Q: The target is an ester cyclase from Aliamphritea, possibly a single domain of it: MFLTKQFNKSATLLTTTAAAMILSTNALALSVEEGGAIVKPFYDFLSNPTDTRQADKARQSFHSDWQSFYDNSGSKNLDQTIETLSGIGQLIPDLNWEIKDIKIAGDTVIVRGEATGTPAGDFFGVAHSGNSFKIMSIDMHTVEDGKVKTSYHIEDWATAMRQLSQAK

The starting nanobody, numbered sequentially, is: DVQLVESGGGLVQPGGSLRLSCAASESISRFLVMAWYRQGPGEQRELVAVISNRGRTFYADSVKGRFTISRDNAKNMVYLLMSNLRPEDTAVYYCNRKAKEPWGQGTQVTVSS

Predicted starting complex, target first:
């Protein structure tokens, strides 16, 4: 009677604990908090794109062979992306890129952003006027081993061109 | 912040050339980009040319083919070679790395009519 109680209790506890621990450790999707932490340094850089320290922090979020797809046929690597964005930062000194929402689809971090700025020269063929833009962006970042491997992105530059073209 | 001092401006006839210089108080090899801006009388300050730390350049359409930006990291210098100057190029020229305050005193370029 006494030995039977101890044996059944010990065996049940070990089996239940092992199964629960195995099942609980099998979460495969990123959380919003994890995804946000991975990508945030890039959006900090987008808001300060001439800042070398912010660029260096953003690089740490990406694989060395990261590719950024900005349309159906074109991509940039990390060096090309940082170079292009630093030039845009000279043209748009008040560029700000705010994260508005983050969604997770498995290993993919989906960011809805809002970009604002006042170009200090001609932009997309629109004459310098001192007008500002406020546009939406959508970015899809696929993560491997805690770093972004590929990104697909669209920005509403057509709306920016209309906003910049408005008569004062 | 890094101090940037512009020089090399002056009075020149239309079609002439000038070379502007920007001396930095620190090594410019650490800067992601350097740029020249200009501001004419009663005008907004506008971007003229950009050079990245990798040597890629961008020019405003109004100066493309006439102006050349370059950098010499060993001397901590950024240059703007201006050729075929026009009266509309008359402005105070500034260099900057952040596109923000602080701005230097600039250097005056005047293209006589």
């Amino acid at each position: 009677m006494f030995l039977t109680k101890q044996f059944n209790k010990s065996a049940t506890l070990l089996t239940t604990t092992a199964a629960a621990m195995i099942l609980s450790t099998n979460a495969l999707a990123l959380s919003v908090e994890e995804g946000g932490a991975i990508v945030k340094p890039f959006y900090d850089f987008l808001s300060n794109p001439t800042d070398t320290r912010q660029a260096d922090k953003a690089r740490q979020s990406f694989h060395s062979d990261w590719q950024s797809f900005y349309d159906n046929s074109g991509s940039k690597n990390l060096d090309q992306t940082i170079e292009t964005l630093s030039g845009i930062g000279q043209l748009i000194p008040d560029l700000n890129w705010e994260i508005k929402d983050i969604k997770i689809a498995g290993d993919t971090v989906i960011v809805r952003g809002e970009a604002t700025g006042t170009p200090a020269g001609d932009f997309f063929g629109v004459a310098h006027s001192g007008n500002s833009f406020k546009i939406m962006s959508i970015d899809m970042h696929t993560v491997e081993d805690g770093k972004v491997k590929t990104s697909y992105h669209i920005e509403d530059w057509a709306t920016a061109m209309r906003q910049l073209s408005q008569a004062k | 912040d890094v101090q940037l001092v512009e020089s090399g401006g002056g009075l020149v006839q239309p079609g002439g050339s000038l070379r502007l210089s920007c001396a930095a108080s620190e090594s410019i090899s650490r800067f992601l980009v350097m740029a020249w801006y200009r501001q004419g009388p009663g005008e907004q300050r506008e971007l003229v040319a950009v050079i990245s730390n990798r040597g890629r350049t961008f020019y405003a359409d109004s100066v493309k083919g006439r102006f050349t930006i370059s950098r010499d990291n060993a001397k901590n210098m950024v240059y703007l070679l201006m050729s075929n100057l026009r009266p509309e190029d008359t402005a105070v020229y500034y260099c900057n790395r952040k596109a923000k305050e602080p701005w230097g005193q600039g250097t005056q370029v005047t293209v006589s009519s």

A: All structures and effects here are computed, and none has been confirmed by experiment.

Q: What does Ser52Phe/Lys98Gly/Lys100Arg do? The binder's CDR2 Ser52 hydrogen-bonds to target Glu83. In CDR3, Lys98 grazes target Thr50 and Gln90, and Lys100 lies against Pro93, bonding to its backbone.

A: Computed binding goes down sharply. The mutant has no reliable pose, so the cause is unclear and the starting design remains the reference.

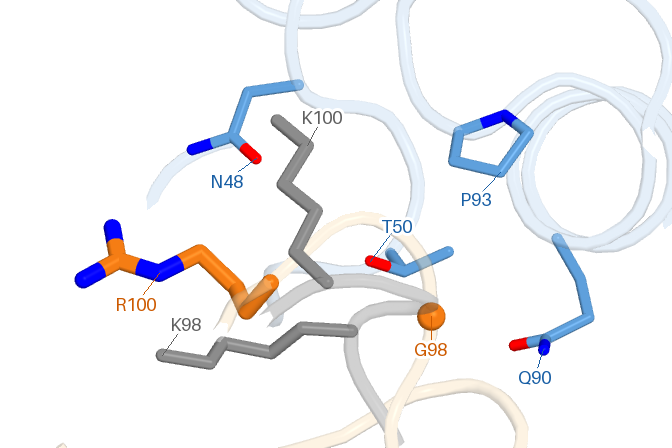
Lys100Arg and Lys98Gly near target Asn48, Thr50, Gln90 and Pro93, with old side chains gray, new ones orange and target residues blue. Here and below, any dashes link polar atoms that lie close in one sampled model; some don't hold up in repeat predictions, and the text doesn't count them.

Q: And Arg30His/Arg54Asn/Arg97Thr? The backbones of Arg30 in CDR1 and Arg97 in CDR3 hydrogen-bond to target Thr52 and Gln90 respectively, while Arg54 in CDR2 rests against Glu83.

A: Predicted affinity is lower, and the placement is uncertain. Removing so much positive charge near acidic target residues may contribute.

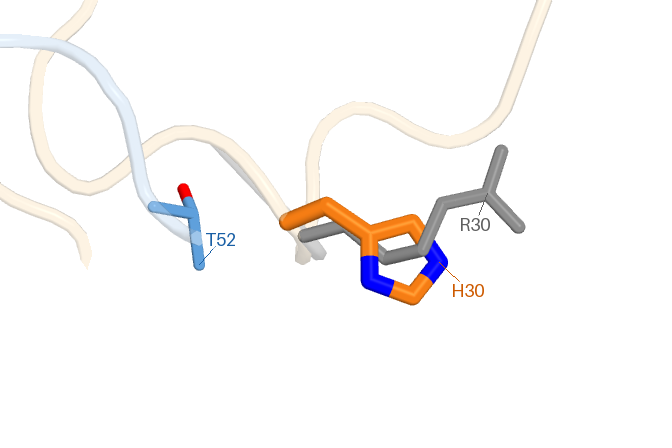
Arg30His beside target Thr52.

Q: What about Lys100Arg alone, at the contact with target Pro93?

A: It is computed to be strongly unfavorable, with no dependable pose. Arginine keeps the charge, but its broader tip may fit poorly in this version of the loop.

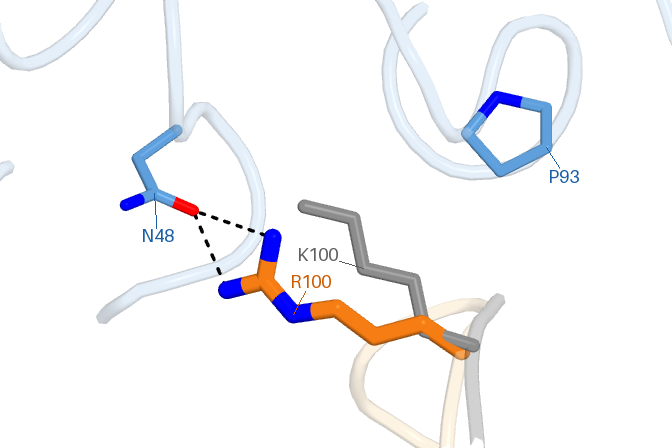
Lys100Arg with target Asn48 and Pro93.

Q: How does Arg54Asp/Ala99Leu fare? Arg54 leans on target Glu83, and Ala99 in CDR3 sits against Gln90 and Pro93.

A: Predicted affinity decreases greatly, and the pose is unresolved. Aspartate could repel Glu83, or leucine could crowd the alanine's site.

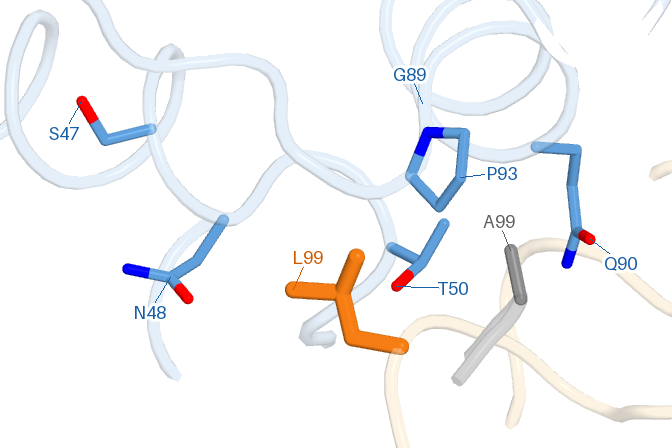
Ala99Leu among target Asn48, Thr50, Gln90 and Pro93.

Q: Take Ser52Ile/Arg56Leu/Ala99Val. Target Glu83 has a hydrogen bond from Ser52 and a salt bridge from CDR2's Arg56, and Ala99 touches Gln90 and Pro93.

A: Computed binding goes far down, without a trustworthy pose. Neither isoleucine nor leucine can supply those polar bonds, and valine adds bulk at 99. Any of these could matter.

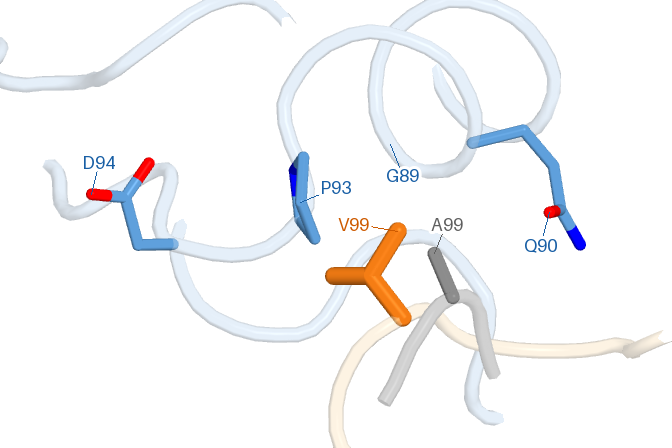
Ala99Val near target Gly89, Gln90, Pro93 and Asp94.

Q: What happens with Phe31Tyr/Val50Leu? Phe31 in CDR1 brushes target Thr52, and Val50 in CDR2 contacts Gln90.

A: The pair is computed to be unfavorable, and the model cannot place it with confidence. Leucine may be too large beside Gln90, though the tyrosine could also be responsible.

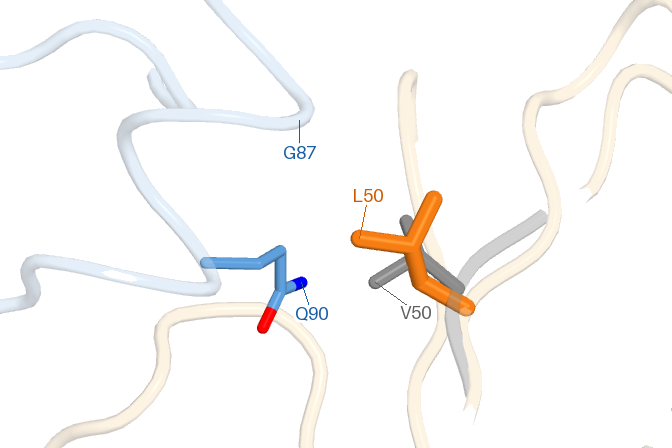
Val50Leu beside target Gly87 and Gln90.

Q: And Ser52Phe/Lys100Arg/Glu101Ser? Ser52 bonds to target Glu83 and Lys100 to the Pro93 backbone, while Glu101 in CDR3 has no consistent contact.

A: Predicted affinity increases, making this the reference. Phe52 lies against Glu83 and Gly87, where the lack of a side chain plausibly leaves room for a ring. Arg100 stays against Pro93 without the hydrogen bond, and Ser101 makes no lasting contact. The binder's Val50 and Arg54 loosen their contacts with Gln90 and Glu83.

Phe52 and Arg100 also appear in the first mutant, so context matters. Removing the charge at 101 may help, but the contacts do not explain the difference.

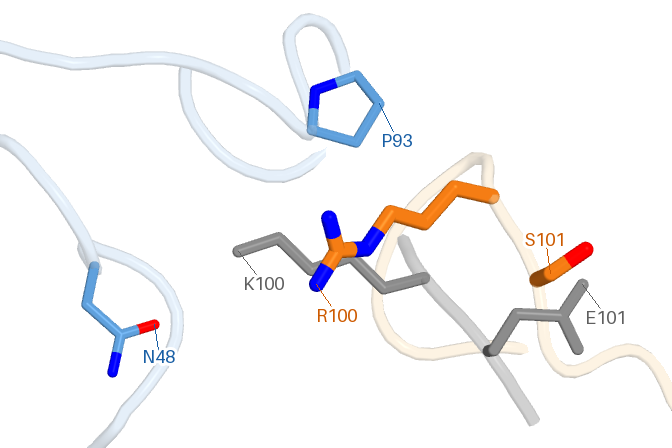
Lys100Arg and Glu101Ser with target Asn48 and Pro93.

Q: What of Leu32Gln/Arg54Ser/Lys98Gly? In this reference, CDR1's Leu32 nestles against target Phe45, Thr50 through Thr52, Ile82 and Ser86, with a backbone bond to Thr50. Arg54 forms a salt bridge with Asp79, and Lys98 rests on Gln90 and Pro93.

A: Computed binding goes up, and all the substitutions carry forward. Ser54 hydrogen-bonds to Glu83, while Gln32 and Gly98 only skim the target. The binder's Ala99 gains a backbone hydrogen bond to Thr50, and Arg100 bonds to the Leu95 backbone. Glycine may let CDR3 settle differently, but its effect is not isolated.

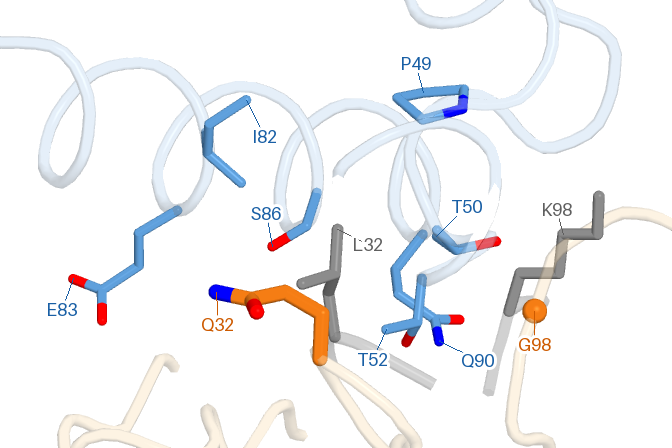
Leu32Gln and Lys98Gly near target Thr50, Thr52, Ile82, Ser86 and Gln90.

Q: How about Phe31Ser/Gly98Pro/Arg100Leu? Phe31 and Gly98 make only light contact, while Arg100 touches target Asn48 and bonds to the backbones of Ser47 and Leu95.

A: Predicted affinity is much lower, and no clear pose emerges. Leucine cannot donate arginine's side-chain hydrogen bonds, and proline restricts the loop, so both are suspects.

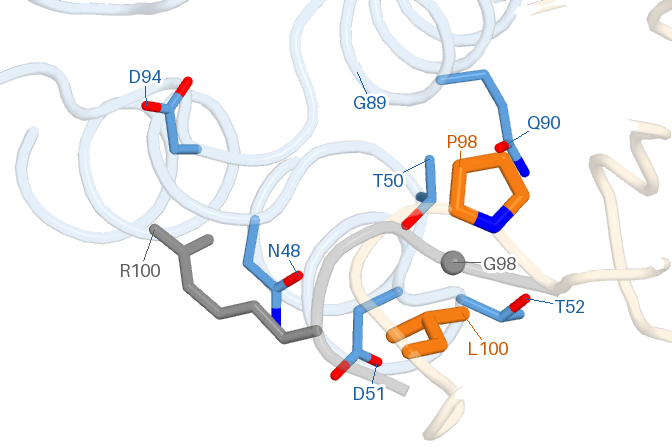
Arg100Leu and Gly98Pro near target Asn48, Thr50, Gln90 and Asp94.

Q: And Arg30Lys/Arg56Gln/Asn96Pro? Arg30's backbone bonds to target Thr52, Arg56 pairs with Glu83, and Asn96 at the base of CDR3 grazes Gln90.

A: This is computed to be highly unfavorable, with the pose in doubt. Glutamine gives up the charge pairing, and proline could distort the strand leading into CDR3.

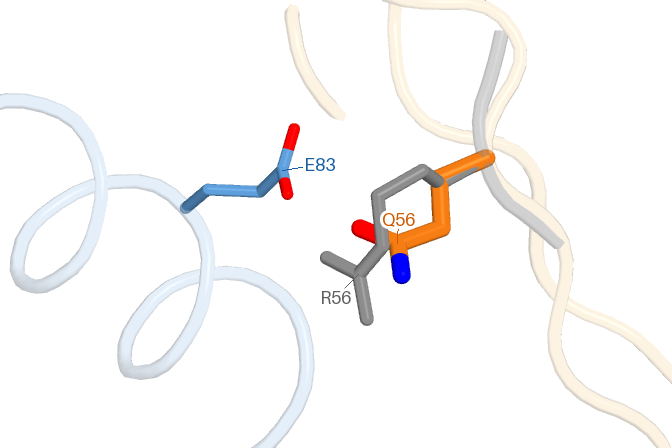
Arg56Gln beside target Glu83.

Q: What does Gln32Leu do alone? The glutamine lightly touches target Thr52, Ile82, Glu83 and Ser86.

A: Predicted affinity is higher, and this becomes the reference. Leucine fits against Thr50, Ile82 and Ser86, probably because this partly nonpolar patch suits hydrocarbon better than an amide. The earlier gain therefore seems to have come despite Gln32.

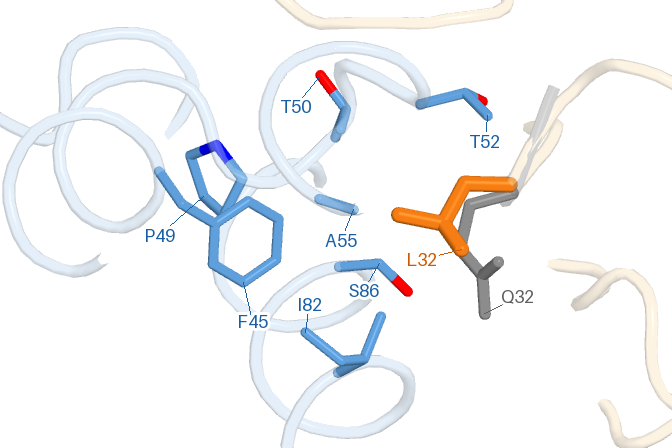
Gln32Leu among target Phe45, Thr50, Ile82 and Ser86.

Q: What about Val33Ser/Val50Ala? Val33 in CDR1 sits against target Thr50, Ser86 and Gln90, and Val50 now just brushes Gln90.

A: Computed binding goes up, so both are kept. Ser33 hydrogen-bonds to Gln90 and the Ser86 backbone, while Ala50 remains peripheral. The binder's Arg30 and Leu32 gain backbone-to-backbone bonds with Thr52 and Thr50. Framework Tyr37 reaches target Ala120, and framework Asp61 is no longer close to the like-charged Asp122, although Ala99 loses its packing against Pro93. A small hydroxyl side chain plausibly suits this polar spot, but alanine may share the credit.

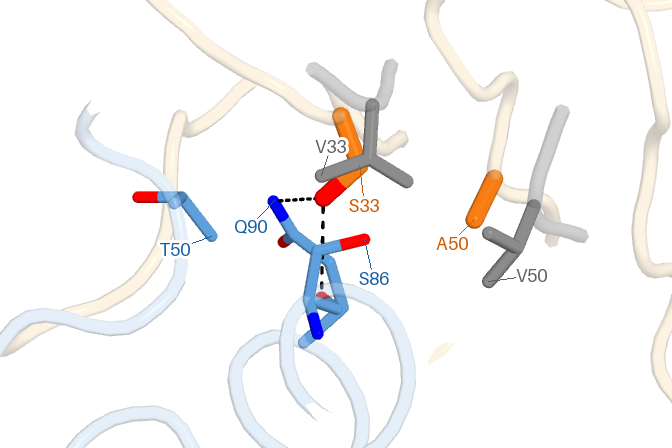
Val33Ser and Val50Ala with target Thr50, Ser86 and Gln90.

Q: Consider Ser33Gly/Gly98Val/Arg100Lys. Ser33 bonds to target Ser86 and Gln90, Gly98 skims the surface around Gln90, and Arg100 bonds to the backbones of Ser47, Pro93, Asp94 and Leu95.

A: Predicted affinity decreases steeply, and the mutant cannot be placed reliably. Glycine lacks the hydroxyl, valine may constrain CDR3, and lysine cannot bridge as many acceptors as arginine.

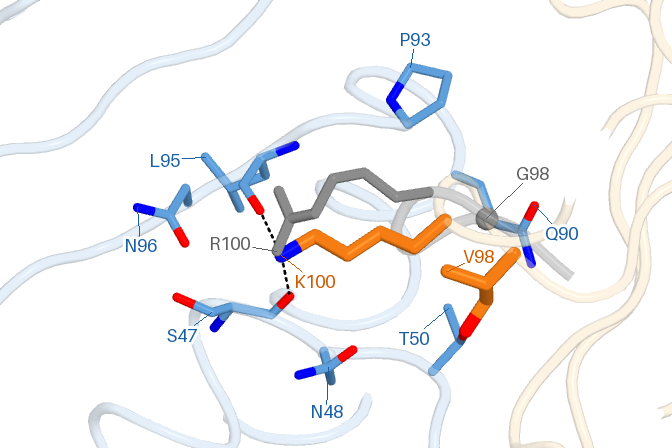
Arg100Lys and Gly98Val near target Ser47, Thr50, Gln90, Pro93 and Leu95.

Q: And Phe52Tyr/Asn96Arg? Phe52 covers target Glu83 and Gly87, and Asn96 has a glancing contact with Gln90.

A: Computed binding goes down a long way. Tyr52 keeps the ring's contacts, and Arg96 only grazes Gln90 and Pro93. The binder's Arg100 gains a bond to the target's own Asn96, but Arg97 loses its bonds to Asn48 and Thr50, and Ala99 leaves Asn48. The bulky Arg96 may shift CDR3, though tyrosine is not ruled out.

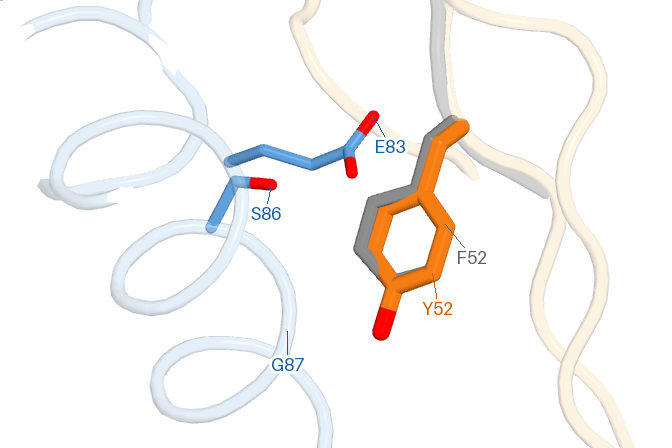
Phe52Tyr with target Glu83, Ser86 and Gly87.

Q: What happens with Ser33Val/Gly98Asp/Arg100Lys? Ser33 bonds to target Ser86 and Gln90, Gly98 lightly touches Thr50, and Arg100 holds the backbone at Ser47 and from Pro93 to Leu95.

A: The combination is computed to be very unfavorable. Val33 makes contact without serine's hydrogen bonds, and Asp98 bonds to Thr50 but approaches the negative Asp51. Lys100 bonds to Ser47 and Asn48 yet releases Pro93 through Leu95. CDR1 loses its backbone-to-backbone bonds, and binder Asp61 is again near target Asp122. Lost bonds and charge repulsion probably both contribute.

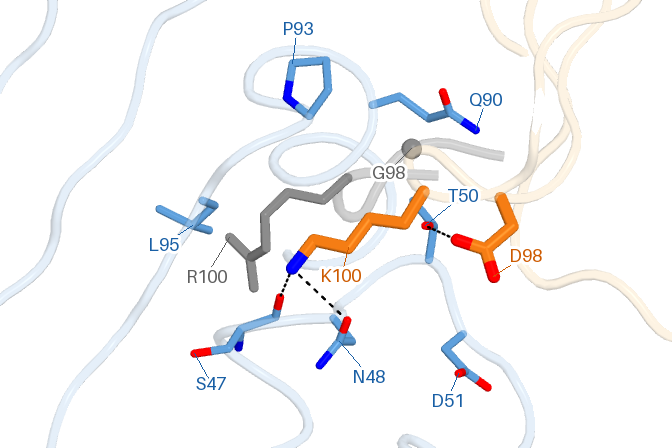
Arg100Lys and Gly98Asp near target Ser47, Asn48, Thr50, Asp51 and Leu95.

Q: Which design is best overall, and what does this target want?

A: The best carries Val33Ser/Val50Ala/Ser52Phe/Arg54Ser/Lys98Gly/Lys100Arg/Glu101Ser, with a confidently modelled interface and far higher predicted affinity than the start: DVQLVESGGGLVQPGGSLRLSCAASESISRFLSMAWYRQGPGEQRELVAAIFNSGRTFYADSVKGRFTISRDNAKNMVYLLMSNLRPEDTAVYYCNRGARSPWGQGTQVTVSS

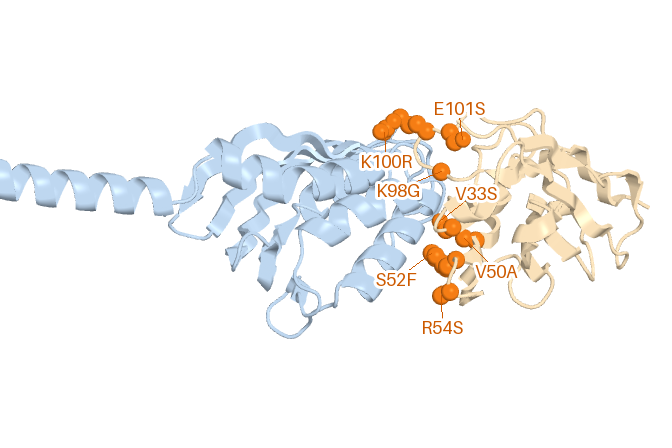
The final complex, with the target pale blue, the binder pale orange and side chains that differ from the start as orange spheres.

The predictions favor nonpolar leucine at binder position 32, against target Phe45 and Ile82, and hydrogen-bond partners for target Gln90 from Ser33, Tyr37 and the Arg97 backbone. Around target Glu83, they favor the Phe52 ring, the Ser54 hydroxyl and the positive Arg56. The framework adds contacts, including Leu47 against target Leu91 and Ala120.

In CDR3, they favor Arg97 bonding to target Asn48 and Thr50, small residues at 98 and 99, and Arg100 reaching the target backbone, although that arginine is unfavorable alone in the starting design.

They disfavor mutants with proline or added bulk at 96, 98 or 99, acidic residues near target Asp51 or Glu83, or no positive charge at 56. Most of these preferences are inferred from combined substitutions; leucine over glutamine at 32 is the only gain shown in isolation.